How does a helical protein grip a surface made largely of loops? This site on bacterial L-rhamnose mutarotase mixes proline and tyrosine rings with charged side chains and exposed backbone. A binder has to cover the greasy parts while accommodating polar groups that would otherwise pair with water.

Target sequence: MERVASIMYLYPGNKEEYKKRHDELWPEMKEALKAHGAANYSIFLDEKTDTLFAYVEVEDKAIYDKIAETEICQKWWKYMAPIMKSNPNNSPVAVDLKEVFYLA

Starting design, a 94-residue minibinder: NELLEAFMEKVENLQIAIQLLRKGAQKEAKEALKGMSGRERRRYRREARRQVRADVQEIKEWEVEQMQLLIEEAEEPDPELLEMIERTIEQLMQ

Folding the sequences together gives this model.
């Protein structure tokens, strides 16, 4: 399992909407995440800066990254794009974080 | 046309983002104003309006930047379409 962490950027005033959409995560999107080897997926919000911190454990990063090619992920991105900073293709703007400490 | 479709999607995203931000600000104000004096309410509303204007401007700047990237990435875009896009961007930024 690889540990992957990243930062994303929520638009101001959308913390409740962001939580609601994830509480109501589409079953197909959940299945796509699992099919691409994701587990222990948590997203944290710094409410002062509207900064999202995502953490996920993946079996293989290269396989996980292929989720971007699925129709369901592209639909999910399009759905989420109005409430967060997004690239032209609707994927969320994301910054990968380097792991600097791990304690099992 | 791929450029036109992507551009219109960004315009729609911007409109939705502003609508959701204002709706969220209204919900926060309704809750926060409970128990405040008239002076406290007036101060809160003034500060909230400033923050909403700043937040709207931040969203506009990001989305317009993404619209400009769409133009830069396009292969030989129709000049009339480019002119329409640039005018729309100007209207969005006022």
């Amino acid at each position: 399992m690889e540990r992957v962490a990243s930062i994303m950027y929520l638009y101001p005033g959308n913390k409740e909407e962001y939580k609601k959409r994830h509480d109501e995560l589409w079953p197909e999107m959940k299945e796509a995440l699992k099919a691409h080897g994701a587990a222990n997926y948590s997203i944290f919000l710094d409410e002062k800066t509207d900064t999202l911190f995502a953490y996920v454990e993946v079996e293989d990063k290269a396989i996980y990254d292929k989720i971007a090619e699925t129709e369901i992920c592209q639909k999910w991105w399009k759905y989420m794009a109005p409430i967060m900073k997004s690239n032209p293709n609707n994927s969320p703007v994301a910054v990968d974080l380097k792991e600097v400490f791990y304690l099992a | 046309n791929e450029l036109l479709e992507a551009f219109m999607e960004k315009v729609e995203n911007l409109q939705i983002a502003i609508q959701l931000l204002r709706k969220g600000a209204q919900k926060e104000a309704k809750e926060a104003l409970k128990g405040m004096s008239g002076r406290e309410r007036r101060r809160y509303r003034r500060e909230a309006r400033r923050q909403v204007r700043a937040d709207v401007q931040e969203i506009k700047e990001w989305e317009v930047e993404q619209m400009q990237l769409l133009i830069e990435e396009a292969e030989e875009p129709d000049p009339e379409l480019l002119e329409m896009i640039e005018r729309t961007i100007e209207q969005l930024m006022q």

Every structure and outcome here is a model's prediction, not a laboratory measurement. The binder meets the target through its first two helices. Each trial makes substitutions in the parent, the best design so far, and residues belong to the binder unless marked as the target's.

## Trial 1: Position 28

What does glutamate 28 to tryptophan do in the first helix?

Result: Predicted affinity is lower, and the parent stays. Glu28 only grazes target Lys15, and tryptophan merely brushes that lysine and target Glu16. The large ring finds little to cover, which may leave the lost negative charge uncompensated.

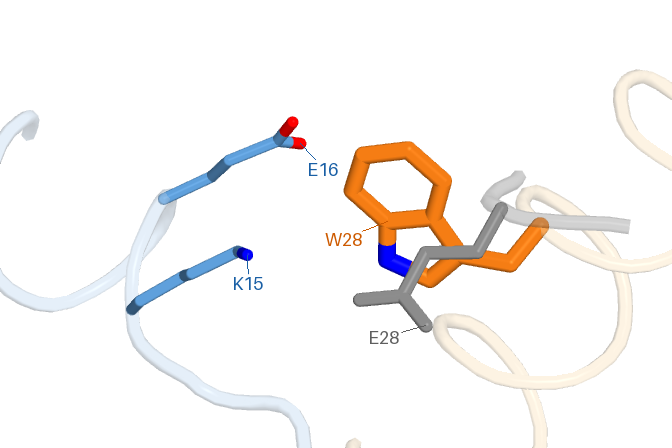
Glutamate 28 to tryptophan near target Lys15 and Glu16, with the old side chain gray, the new one orange and target residues blue. Dashes in these pictures mark polar contacts in a single prediction; the text follows the consensus of the predictions, so the two can differ.

## Trial 2: Positions 21 and 62

What about leucine 21 to threonine with tryptophan 62 to phenylalanine?

Result: The pair outperforms in silico and becomes the parent. Threonine keeps leucine's contact with target Pro12 and adds a hydrogen bond to its backbone. Phe62 rests against target Lys85, Ser86 and Val93, giving up tryptophan's bond to the Ser86 backbone, while Gln66 gains contact with target Pro88. Either substitution could be responsible.

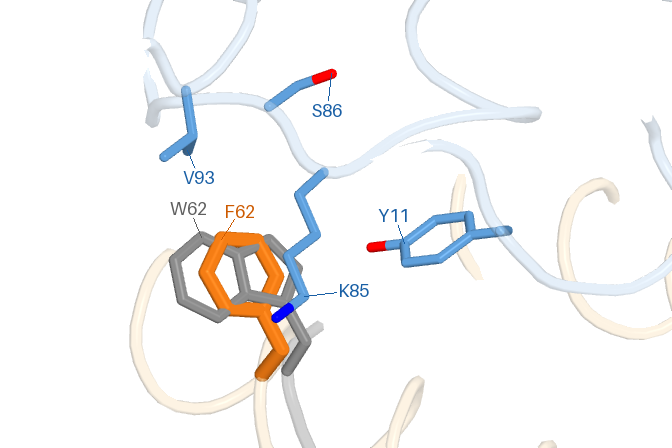
Tryptophan 62 to phenylalanine, with target Tyr11, Lys85, Ser86 and Val93.

## Trial 3: Positions 9, 16 and 63

How do glutamate 9 to glutamine, isoleucine 16 to tryptophan and glutamate 63 to phenylalanine fare together?

Result: Predicted affinity is far lower. Neutral Gln9 loses both the salt bridge to target Lys78 and the hydrogen bond to target Asn90. Trp16 hardly reaches target Pro82, where isoleucine sat snugly, and Phe63 cannot hydrogen-bond to target Tyr11. The blame cannot be divided among the three.

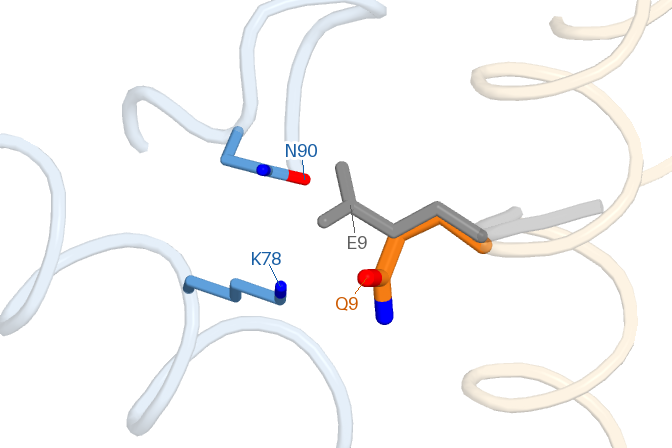
Glutamate 9 to glutamine, with target Lys78 and Asn90.

## Trial 4: Positions 21, 62 and 63

What follows from threonine 21 to tryptophan, phenylalanine 62 to aspartate and glutamate 63 to threonine?

Result: The variant roughly ties in silico, so the parent stays. Trp21 touches target Pro12 without the backbone bond. Thr63 lets go of target Tyr11, but Asp62 takes over that hydrogen bond. Lys10 and Gln66 also find new bonds, which may offset packing lost elsewhere.

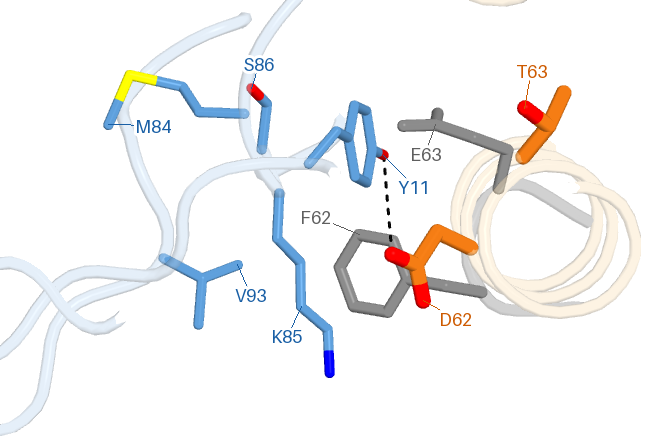
Phenylalanine 62 to aspartate and glutamate 63 to threonine, with target Tyr11, Lys85, Ser86 and Val93.

## Trial 5: Position 24

What happens with glycine 24 to aspartate in the first helix?

Result: By the model, the design is much less likely to bind. Gly24 just skims target Gly13. Aspartate presses against it and brings a negative charge close to target Glu16, so repulsion is a plausible cause.

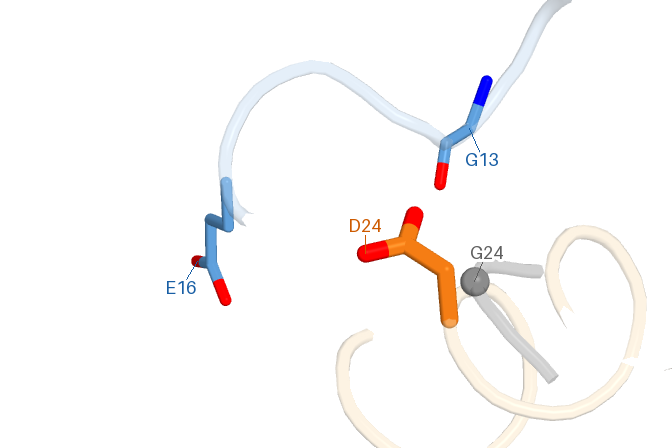
Glycine 24 to aspartate, with target Gly13 and Glu16.

## Trial 6: Position 59

How does isoleucine 59 to glutamate play out in the second helix?

Result: Predicted affinity is much lower. Both side chains lie against target Tyr11, but glutamate probably pays to shed water without gaining a bond there. Phe62 also loses contact with target Ser86.

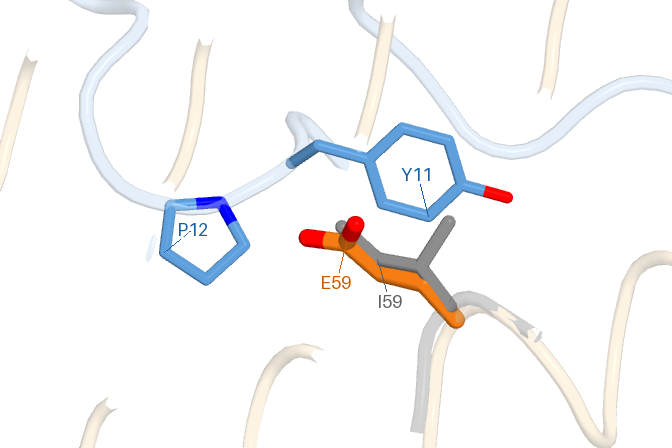
Isoleucine 59 to glutamate, with target Tyr11 and Pro12.

## Trial 7: Positions 9, 10 and 62

What comes of glutamate 9 to lysine, lysine 10 to tyrosine and phenylalanine 62 to arginine?

Result: This variant underperforms badly in silico, and the model cannot place it reliably. In the parent, Glu9 pairs with target Lys78, Lys10 bonds to the backbone of target Ser86 and Asn87, and Phe62 touches target Lys85. New positive charges facing those target lysines could repel, though no new contacts are available to check this.

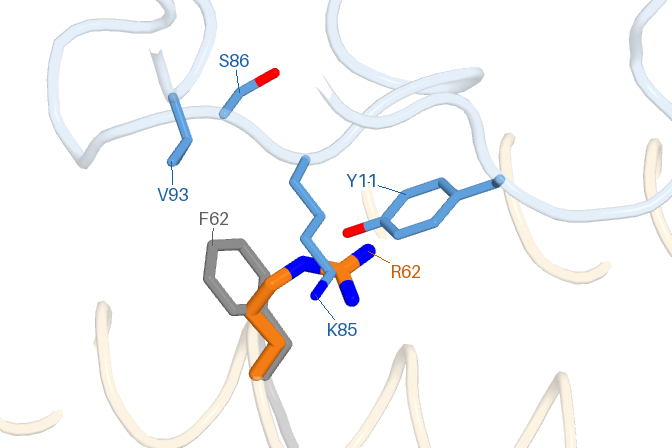
Phenylalanine 62 to arginine, laid onto the parent's pose, with target Tyr11, Lys85, Ser86 and Val93.

## Trial 8: Positions 21, 62 and 69

Where do threonine 21 to leucine, phenylalanine 62 to tryptophan and leucine 69 to glutamine lead?

Result: The model finds binding less likely. Positions 21 and 62 return to their starting contacts, losing the bond to target Pro12 and regaining the one to target Ser86. Gln69 touches target Pro88 as leucine does. Undoing trial 2 could explain the decline, so glutamine's effect is unclear.

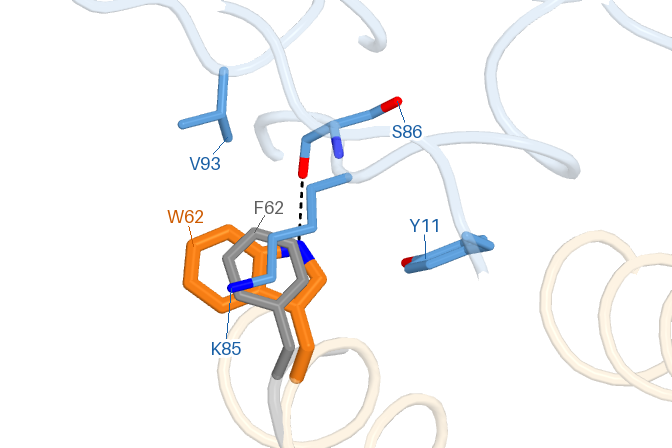
Phenylalanine 62 to tryptophan, with target Tyr11, Lys85, Ser86 and Val93.

## Trial 9: Positions 27 and 62

What about lysine 27 to arginine with phenylalanine 62 to leucine?

Result: Predicted affinity drops sharply. Arg27 preserves the salt bridge to target Glu16. Leu62 keeps target Lys85 but trades Ser86 and Val93 for Tyr11, and Ala17 loses that tyrosine. Leucine is the likelier culprit, perhaps because it neither covers phenylalanine's patch nor offers aspartate's hydrogen bond.

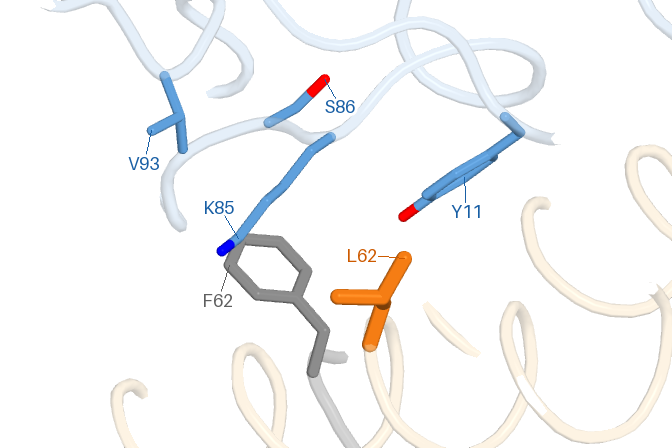
Phenylalanine 62 to leucine, with target Tyr11, Lys85, Ser86 and Val93.

## Trial 10: Positions 16 and 28

How do isoleucine 16 to methionine and glutamate 28 to phenylalanine fare?

Result: Predicted affinity is about the same, and the parent stays. Flexible methionine covers target Pro82 as isoleucine does. Position 28 goes from a glancing contact to no lasting one, so this ring is tolerated here but finds nothing to hold.

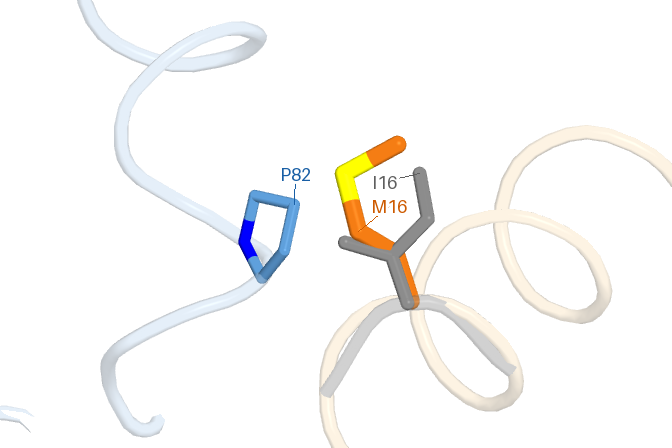
Isoleucine 16 to methionine, with target Pro82.

## Trial 11: Position 14

What does leucine 14 to alanine do in the first helix?

Result: The design is more likely to bind, by the model, and becomes the parent. Neither side chain keeps contact with the target, but Glu58 gains a salt bridge to target Lys85. The helices may settle differently, although that bridge also appears in trials 3 and 6 and cannot be the whole explanation.

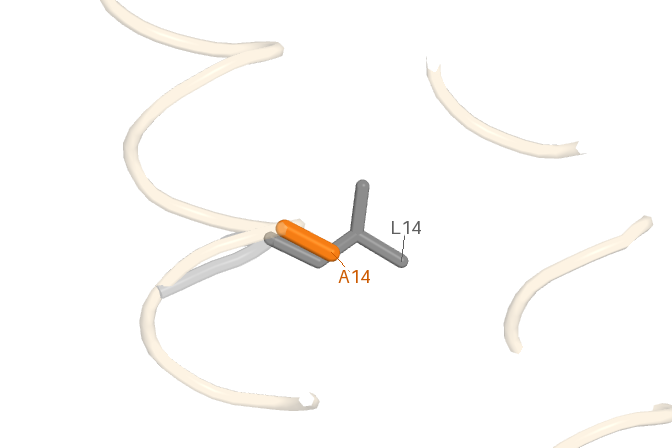
Leucine 14 to alanine, with no target residue close enough to draw.

## Trial 12: Position 13

What is the effect of asparagine 13 to alanine?

Result: Predicted affinity is essentially unchanged, and the parent stays. The shorter side chain withdraws from target Pro82, which Ala17 now contacts. Glu28 gains a salt bridge to target Lys15, while Glu9 loses target Asn90 and Glu58 loses target Lys85. These exchanges seem to cancel.

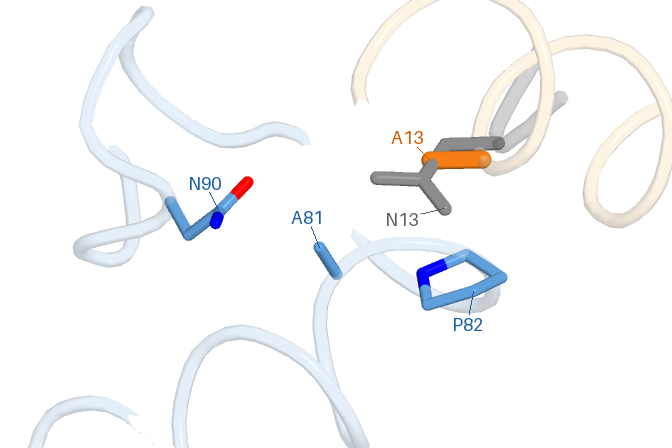
Asparagine 13 to alanine, with target Ala81, Pro82 and Asn90.

## Trial 13: Positions 17 and 70

What happens with alanine 17 to histidine and leucine 70 to lysine?

Result: Binding is far less likely, by the model, which finds no dependable arrangement. In the parent, Ala17 sits against target Tyr11 and Leu70 against target Pro88. Histidine may crowd the first contact, and lysine may bring an unwelcome charge to the second.

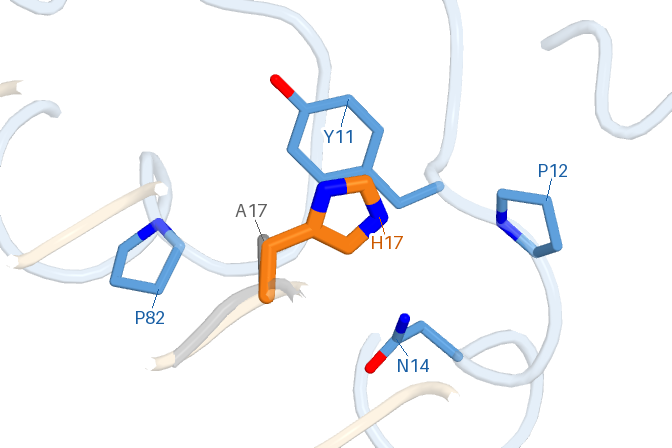
Alanine 17 to histidine, with target Tyr11, Pro12, Asn14 and Pro82.

## Trial 14: Positions 13 and 85

How does asparagine 13 to alanine fare alongside isoleucine 85 to methionine in the third helix?

Result: Predicted affinity is higher, and both substitutions carry forward. As in trial 12, Ala13 recedes from target Pro82 and Ala17 picks it up. Since Ala13 alone makes little difference, Met85 appears to tip the balance. Like isoleucine, it has no stable target contact, so the interface does not explain why.

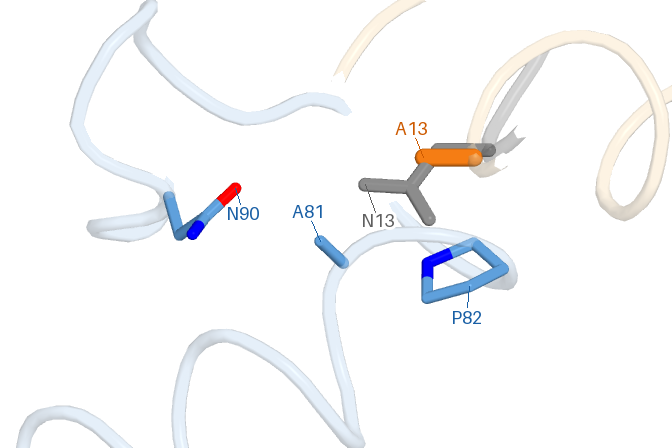
Asparagine 13 to alanine, with target Ala81, Pro82 and Asn90.

## Trial 15: Positions 17 and 63

What about alanine 17 to glutamate with glutamate 63 to glutamine?

Result: The pair underperforms heavily in silico, with no trustworthy placement. The parent's Ala17 nestles against target Tyr11 and Pro82, a spot that may not accept a longer, charged side chain. Glutamine could in principle keep Glu63's hydrogen bond to that tyrosine, so suspicion leans toward position 17.

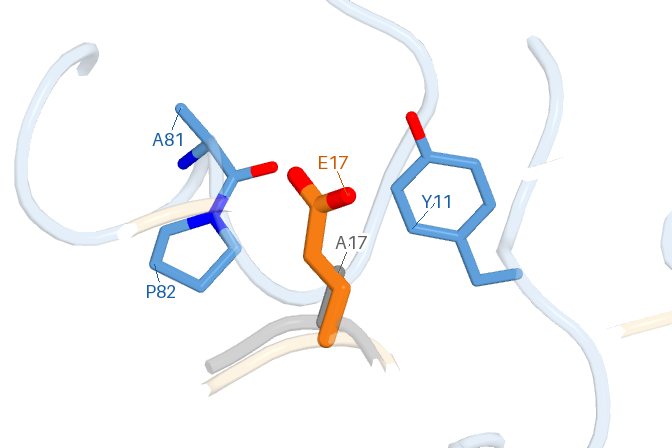
Alanine 17 to glutamate, with target Tyr11, Ala81 and Pro82.

## Trial 16: Positions 9 and 92

What do glutamate 9 to aspartate and leucine 92 to valine do?

Result: They draw level in silico, and the parent stays. The shorter acid still forms a salt bridge with target Lys78, suggesting that charge matters more than reach. Position 92, in the third helix, has no lasting target contact either way.

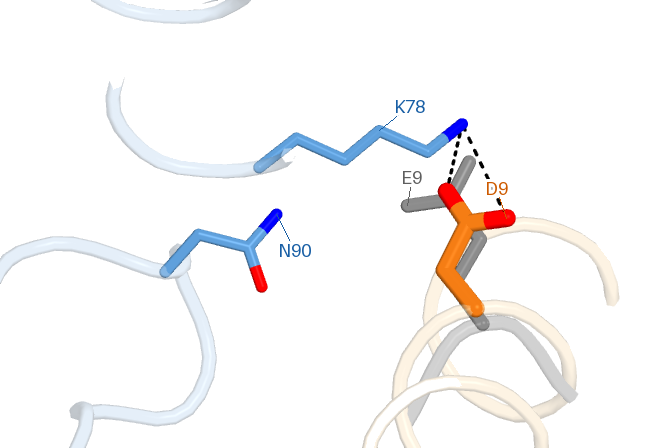
Glutamate 9 to aspartate, with target Lys78 and Asn90.

## Trial 17: Positions 10, 16 and 27

How do lysine 10 to arginine, isoleucine 16 to alanine and lysine 27 to arginine fare together?

Result: The trio outperforms in silico and becomes the parent. Here Lys10 bonds to the backbone of target Ser86, while Arg10 also lies against that serine and bonds to the backbone of target Asn87. Ala16 still contacts target Pro82. Arg27 exchanges the salt bridge with target Glu16 for a bond to the backbone of target Gly13. Arginine's broad hydrogen-bonding tip may suit these loops, but no substitution is isolated.

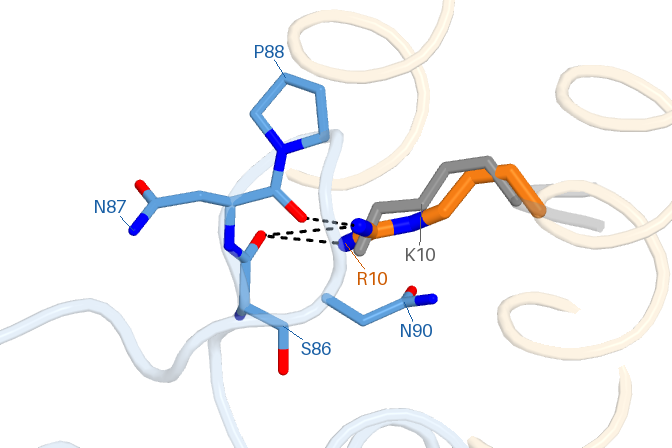
Lysine 10 to arginine, with target Ser86, Asn87, Pro88 and Asn90.

## Trial 18: Positions 16 and 86

What follows from alanine 16 to glutamate with glutamate 86 to glutamine?

Result: Predicted affinity holds about steady, and the parent stays. The binder's new Glu16 still touches target Pro82, perhaps with its carbon stem while the charge stays in water. Position 86, in the third helix, remains without a steady partner on the target.

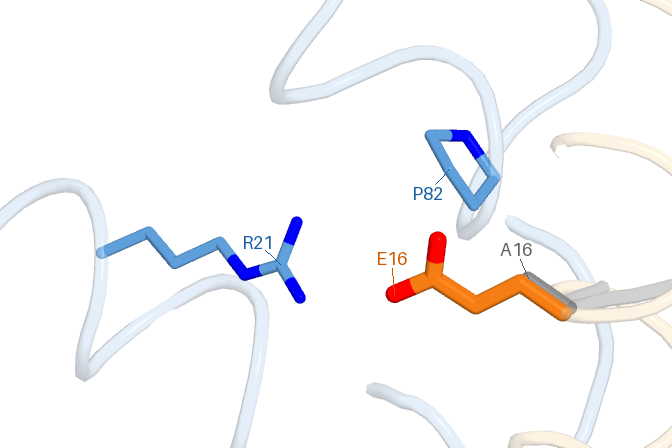
Binder alanine 16 to glutamate, with target Arg21 and Pro82.

## Trial 19: Positions 13 and 55

What comes of alanine 13 to asparagine with aspartate 55 to asparagine?

Result: The model finds binding much less likely, so the parent stays. Asn13 brushes target Ala81, Pro82 and Asn90, Asn55 keeps aspartate's contact with target Pro12, and Arg10 swaps packing on target Ser86 for another hydrogen bond. These small shifts hardly explain the drop. Earlier parents tolerate Asn13, which tentatively points to position 55.

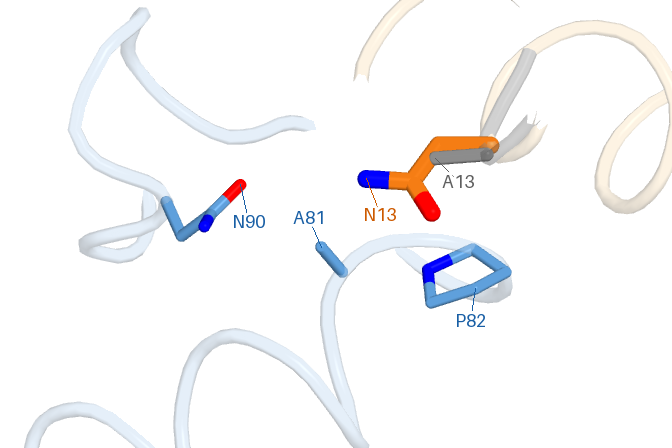
Alanine 13 to asparagine, with target Ala81, Pro82 and Asn90.

## The final design

The best design comes from trial 17. It far outperforms the start in silico, with a confidently predicted interface, and carries forward Arg10, Ala13, Ala14, Ala16, Thr21, Arg27, Phe62 and Met85.

Final sequence: NELLEAFMERVEAAQAAIQLTRKGAQREAKEALKGMSGRERRRYRREARRQVRADVQEIKEFEVEQMQLLIEEAEEPDPELLEMMERTIEQLMQ

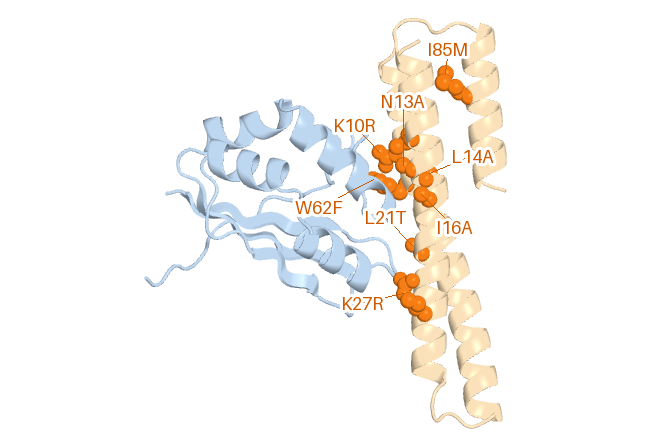
The final complex, with the target pale blue, the binder pale orange and side chains that differ from the start as orange spheres.

## What this target wants

The predictions favor nonpolar cover for the target's rings: Ile59 on Tyr11, a small Ala17 against Tyr11 and Pro82, and Leu69 and Leu70 on Pro88. Phe62 suits the patch formed by target Lys85, Ser86 and Val93, although a hydrogen-bonding aspartate is tolerated in one combination.

Around that core, the favored design reaches the target's backbone with hydrogen-bond donors: Arg10 to Ser86 and Asn87, Thr21 to Pro12, and Arg27 to Gly13. It also keeps an acid at position 9 for target Lys78, Glu63 for target Tyr11 and Asp55 beside target Pro12. Position 16 accepts varied side chains, and Ala14 and Met85 appear to help from outside the interface.

The clearest things to avoid are aspartate at 24, glutamate at 59 and, less severely, tryptophan at 28, each tested alone. The predictions also disfavor larger polar residues at 17, leucine or arginine at 62, and losing the acid at 9 or 55, though that evidence comes only from combined substitutions.